An aspartate on one strand of the target, a phage major capsid protein, sat at the center of the binding site, where a 70-residue minibinder met it with both backbone and side chains. Every structure and every effect on binding described here was computed with a model, and none was measured.

Target sequence: STHGTAGWLDEGKPYTESDEAFTQVNLSAFKLGTFLKISEELLNDAAFNVEQYLAVEFARRIGAAEEEAFLTGDGKGKPTGIFTASGGGEKAVTAGKATDITADELIDLHYGLRAPYRKNAVWLMNDSTVKTIRKLKDGNGQYLWQPALTAGTPDLVLGRPVHTSTFVPEIKAGASTVAFGDLSYYWIADRQGRSFKRLNELFATTGQVGFLASQRLDGKLVLPEAVKLLTQKAGA

Starting binder sequence: MDIDDFEYVVYPYGADEDRDKYIDNHPLPRIVFDKNGNPVKLTKEEYKKIIKEYFKRKSFKYLIKKFFKR

That aspartate was D190. The binder's first strand paired with target residues 186 to 192, while its third helix lay against a largely hydrophobic patch that included the target's L54, F58, I62 and F196. Each variant was made from the working design, the best found up to that point, and compared with it.

## Variant 1: positions 4 and 58

The binder changes were D to E at position 4 and K to D at position 58. D4, in a loop, grazed target Q192. K58, in the second helix, formed a salt bridge with target D190 and a backbone hydrogen bond to R194.

Computed binding went down, and the variant was dropped. E4 had no lasting contact, D58 placed a negative charge beside D190, and the pose shifted. Replacing attraction with repulsion was the likely cause, although neither change was tested alone.

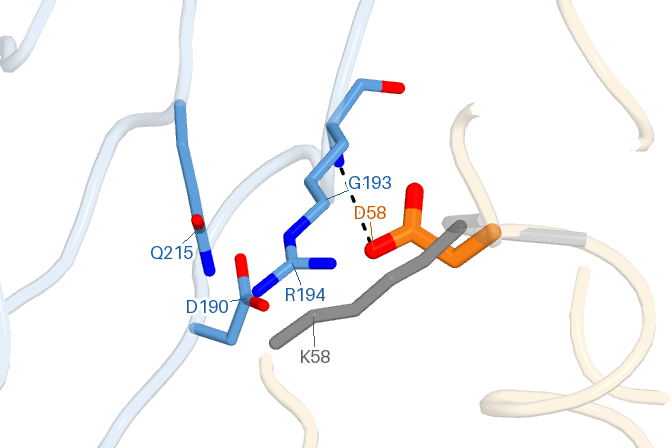
K to D at position 58 near target D190 and R194, with the old side chain in gray, the new one in orange and target residues in blue. The close-ups each come from a single predicted structure, whose polar contacts are dashed; the text follows the consensus of the predictions, so the two can differ.

## Variant 2: positions 11, 29, 58 and 59

This variant combined Y to I at position 11, P to A at 29, K to D at 58 and S to E at 59. In the first strand, Y11 lay against target I188 and hydrogen-bonded to D190. Loop residue P29 rested on target W187, K58 paired with D190, and S59 brushed R194.

The combination was predicted to be severely damaging and was discarded. The model could not place the binder reliably, so no new contacts could be read. Removing the Y11 hydroxyl and the K58 charge together may have been costly, but the changes could not be separated.

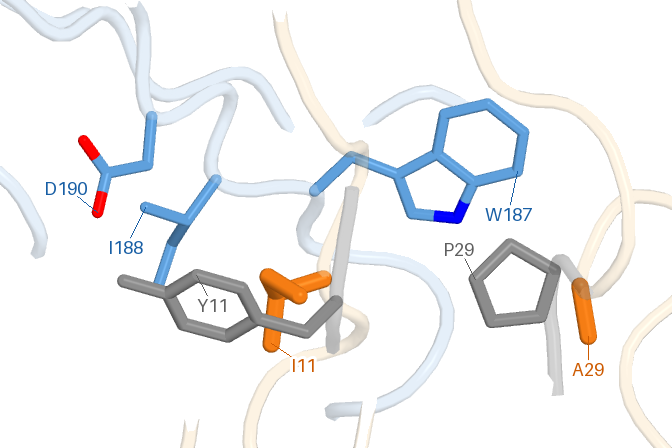
Y to I at position 11 and P to A at position 29, with target W187, I188 and D190.

## Variant 3: positions 3, 4, 28 and 68

The changes were I to V at position 3, D to E at 4, L to H at 28 and F to D at 68. I3 made a backbone hydrogen bond to target Q192, D4 skimmed that residue, and L28 had no stable contact. F68, in the third helix, lay among target V50, E51, L54, F196 and F211.

Computed binding was essentially unchanged, and the working design stayed. V3, E4 and H28 had no persistent contacts, while D68 formed a salt bridge with target R198 in a shifted pose. That pairing may have offset the lost aromatic packing.

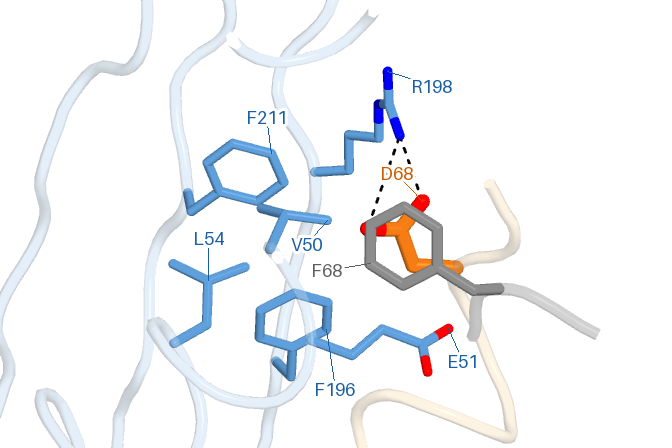
F to D at position 68, with target V50, L54, F196, R198 and F211.

## Variant 4: position 60

The only change was F to W at position 60, in the third helix. F60 sat among target A55, F58, A59, I62, R194 and A213.

This variant was predicted to bind more tightly and became the working design. W60 occupied much the same pocket, and binder I3, F6 and V9 gained contacts with target Q192. The larger indole ring probably filled the hydrophobic space more completely.

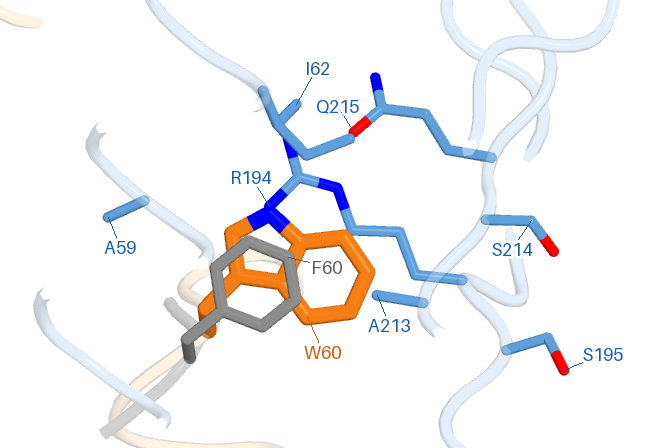
F to W at position 60, with target A59, I62, R194 and A213.

## Variant 5: positions 13, 39, 63 and 64

Here the changes were Y to L at position 13, P to K at 39, L to I at 63 and I to V at 64. Y13, just past the first strand, hydrogen-bonded to target E67 and touched F70, L183 and Y186. P39, in the third strand, hardly reached the target. In the third helix, L63 leaned on target R194, and I64 on E51, L54, A55 and F196.

Computed binding went up, and all four changes were carried forward. L13 gave up the bond to E67 but reached I188 in a pocket that suited a nonpolar side chain. I63 and V64 kept their predecessors' partners, and K39 had no regular contact. No single change could be credited.

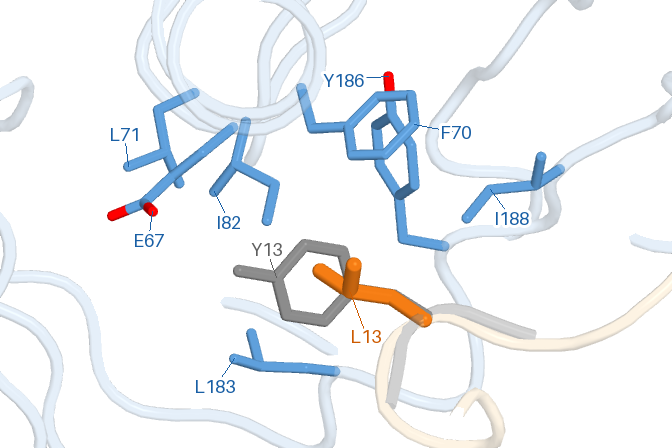
Y to L at position 13, with target E67, F70, L183, Y186 and I188.

## Variant 6: positions 13, 33, 39 and 54

Two reversions, L to Y at position 13 and K to P at 39, accompanied F to Y at 33 and Y to H at 54. L13 occupied the pocket by target F70, while F33 and K39 lacked stable contacts. Y54, in the second helix, hydrogen-bonded to target D190 and touched Q192.

The set was predicted to be tolerated, without gain, and was not kept. Y13 recovered its bond to E67, H54 still bonded to D190, and Y33 and P39 stayed clear of the target. Position 13 therefore seemed to accept either leucine or tyrosine.

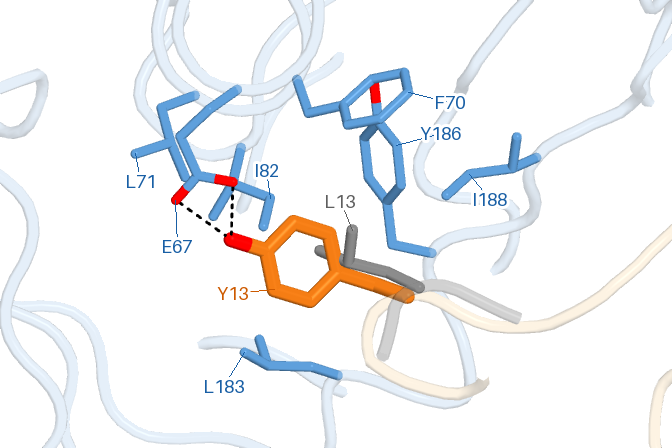
L to Y at position 13, with target E67, F70, L183 and Y186.

## Variant 7: positions 7, 26, 39 and 65

The changes were E to Y at position 7, H to Q at 26, K to I at 39 and K to H at 65. E7, in the first strand, formed a salt bridge with target R191. Loop residue H26 rested against target N120 and S184, K39 was unengaged, and K65 grazed E51.

The variant ranked lower and was set aside. Y7 kept its backbone pairing with Q192 but lost the salt bridge, Q26 made only glancing contacts, I39 made none that lasted, and H65 hydrogen-bonded to E51. Looser packing at position 26 may have contributed, but the cause was unresolved.

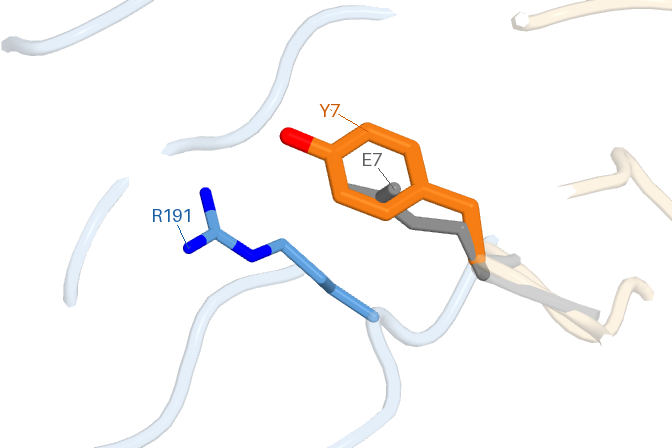
E to Y at position 7, beside target R191.

## Variant 8: position 65

In the third helix, the change was K to R at position 65, where the lysine had only brushed target E51.

Computed binding held level, and K65 was retained. R65 lay more closely against E51 but formed no salt bridge, suggesting that this contact was peripheral.

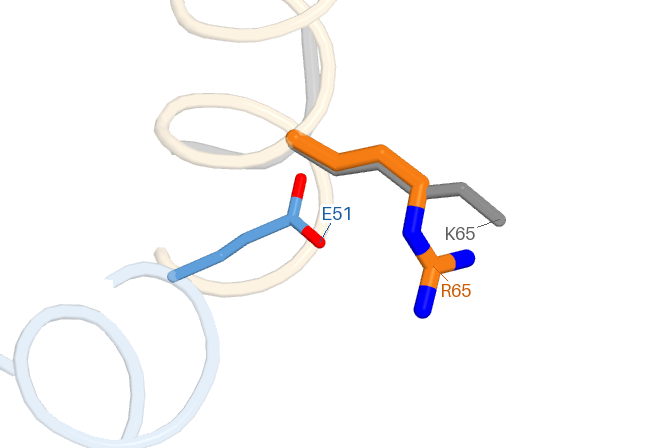
K to R at position 65, beside target E51.

## Variant 9: positions 8 and 28

This variant paired Y to I at position 8 with L to V at 28. Y8, in the first strand, touched target A29, D190 and R191, whereas L28 had no consistent partner.

The pair was computed to be favorable and entered the working design. I8 settled against target A189 and R191, and V28 remained unengaged. Isoleucine is β-branched and well suited to strands, making it the more plausible contributor, though it was not tested alone.

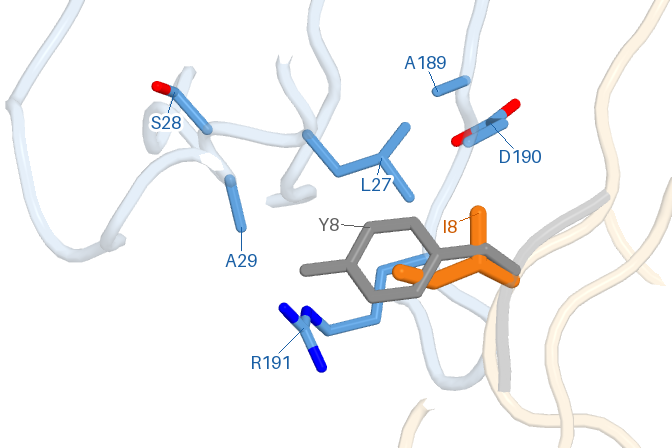
Y to I at position 8, with target L27, A29, A189, D190 and R191.

## Variant 10: position 54

The single change, Y to F at position 54, removed the hydroxyl that bonded to target D190 from a ring lying against D190 and Q192.

It was predicted to be advantageous and was adopted. F54 kept the ring contacts. Elsewhere, binder I8 reached target L27, and V10 and F33 reached F22, while W60 lost touch with S195. The hydrogen bond was evidently dispensable, perhaps because Y11 and K58 already engaged D190, but the local contacts did not explain the gain.

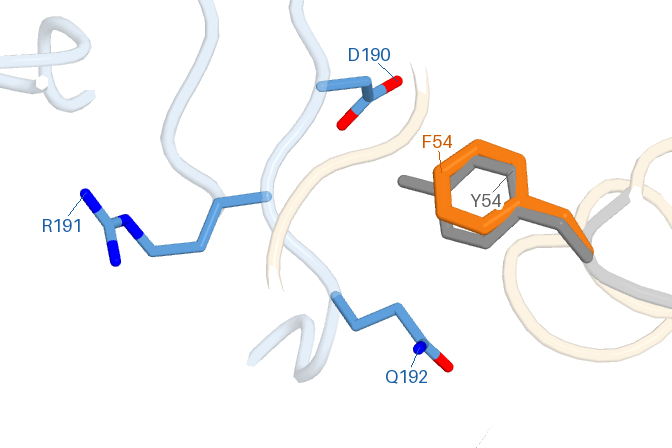
Y to F at position 54, with target D190, R191 and Q192.

## Variant 11: position 3

The change was I to L at position 3, a loop residue that touched target Q192 and bonded to it through the backbone.

The variant ranked about level and was not adopted. L3 preserved both interactions, as expected for a similar side chain.

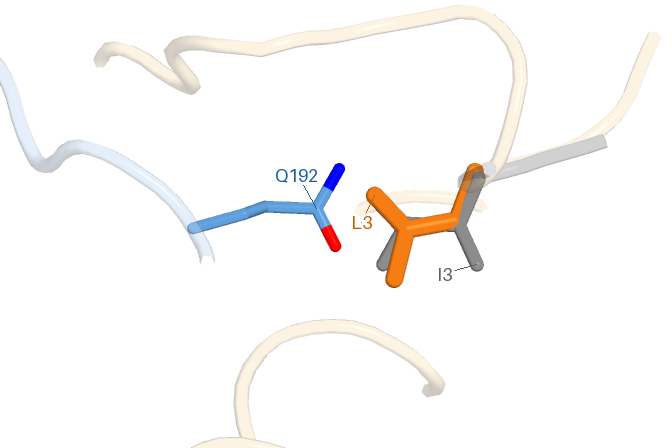
I to L at position 3, beside target Q192.

## Variant 12: position 10

In the first strand, the change was V to M at position 10. V10 nestled against target F22, W187 and A189.

This variant was predicted to bind more weakly, so V10 stayed. M10 kept W187 and A189 but lost F22, and the contacts of binder I8 with L27 and F33 with F22 also disappeared. A long, flexible methionine probably fitted this space less well than a compact valine.

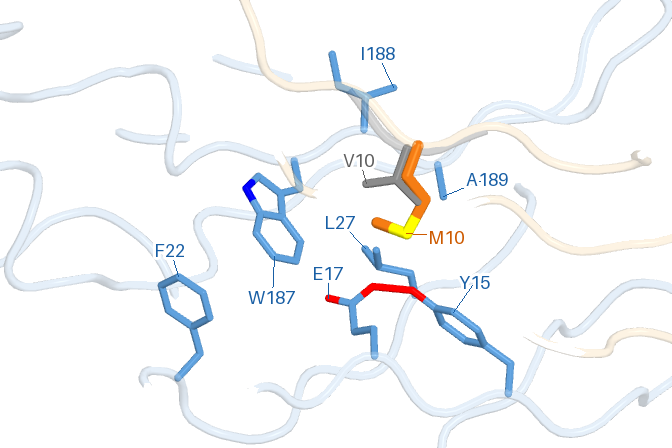
V to M at position 10, with target F22, L27, W187 and A189.

## Variant 13: positions 3 and 51

I to L at position 3 returned, together with I to L at 51. I3 contacted target Q192, while I51, in the second helix, had no stable target partner.

Computed binding barely moved, and neither change was kept. L3 behaved as before, and L51 stayed off the interface. Binder I8 and F33 lost their contacts with L27 and F22 here too, suggesting that those contacts mattered little by themselves.

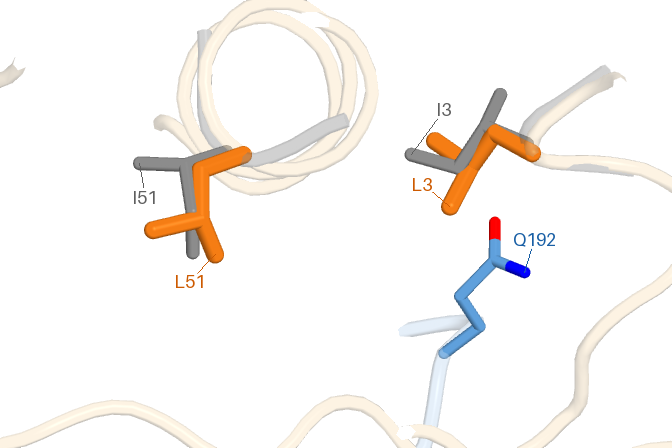
I to L at position 3 beside target Q192, in the variant that also carried I to L at position 51.

## Variant 14: position 36

The change was N to K at position 36, a loop site without lasting target contact.

It was predicted to be neutral and was left out. K36 likewise found no partner, which probably explained why the added charge made no difference.

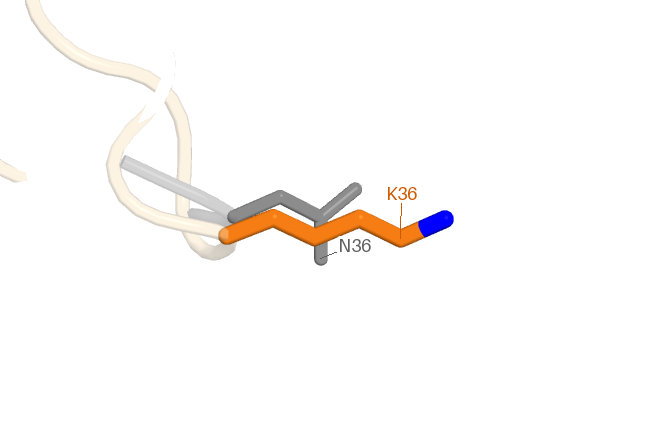
N to K at position 36, with no target residue close enough to be drawn.

## Variant 15: positions 3, 39, 54 and 64

The changes were I to P at position 3, K to R at 39, F to I at 54 and V to L at 64. I3 bonded to target Q192, and K39 now skimmed D19 and E20. F54 covered D190 and Q192, and V64 touched E51, L54, A55 and F196.

Computed binding went down sharply, and the working design stood. P3, which lacks an amide hydrogen, lost the backbone bond, and R39 had no enduring contact. I54 no longer reached D190, L64 no longer reached E51, and binder V10 parted from F22. Losing the ring at position 54 may have mattered, but no change was isolated.

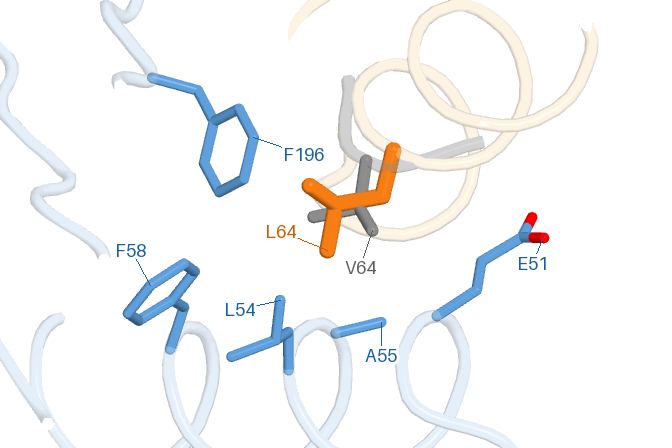
V to L at position 64, with target E51, L54, A55, F58 and F196.

## Variant 16: positions 7 and 50

This variant combined E to S at position 7 with I to V at 50. E7 paired its charge with target R191 and its backbone with Q192, while I50, in the second helix, lay off the interface.

The pair was predicted to be tolerated but no better, and was not kept. S7 retained only the backbone bond, and V50 remained unengaged. The salt bridge thus appeared dispensable, so its loss alone was unlikely to explain variant 7.

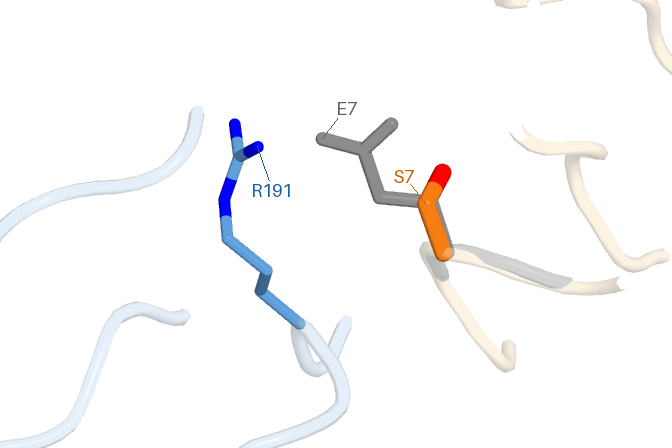
E to S at position 7, beside target R191.

## The final design and what the target favors

Variant 10 was the best design overall, ranking far higher than the start with a confidently predicted interface. It carried the new residues I8, L13, V28, K39, F54, W60, I63 and V64.

Final binder sequence: MDIDDFEIVVYPLGADEDRDKYIDNHPVPRIVFDKNGNKVKLTKEEYKKIIKEFFKRKSWKYIVKKFFKR

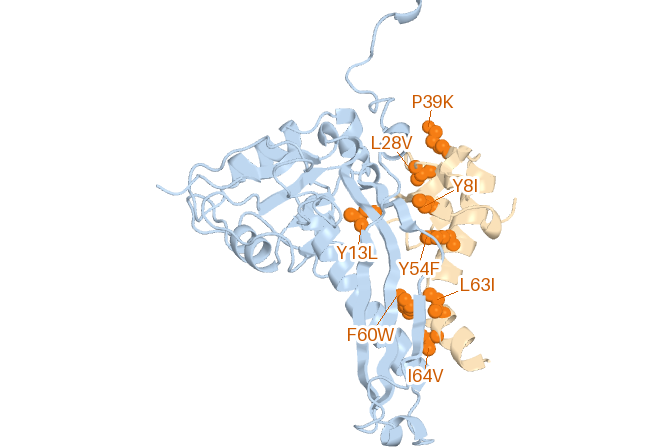
The whole final complex, with the target in pale blue, the binder in pale orange and the side chains that differ from the start as orange spheres.

The predictions favored a binder strand paired with target Y186 to Q192 through backbone bonds at positions 7, 9, 11 and 13. Along it, they favored compact β-branched side chains at 8 and 10, and accepted leucine or tyrosine at 13. Around target D190, the best design kept Y11 as a hydrogen-bond donor and K58 as a countercharge, with phenylalanine preferred over tyrosine at 54. On the hydrophobic patch, the predictions favored tryptophan at 60, supported by aliphatic residues at 63 and 64 and phenylalanines at 67 and 68, although F68 could be traded for an aspartate that paired with R198.

The predictions argued against methionine at 10 and, from combined changes only, against an acid at 58 next to D190. Isoleucine at 11 or 54, proline at 3 and leucine at 64 appeared only in sets with large predicted losses and remained suspect. The salt bridge to R191 and the substitutions tried at binder positions 36, 50, 51 and 65 had little apparent bearing on computed binding.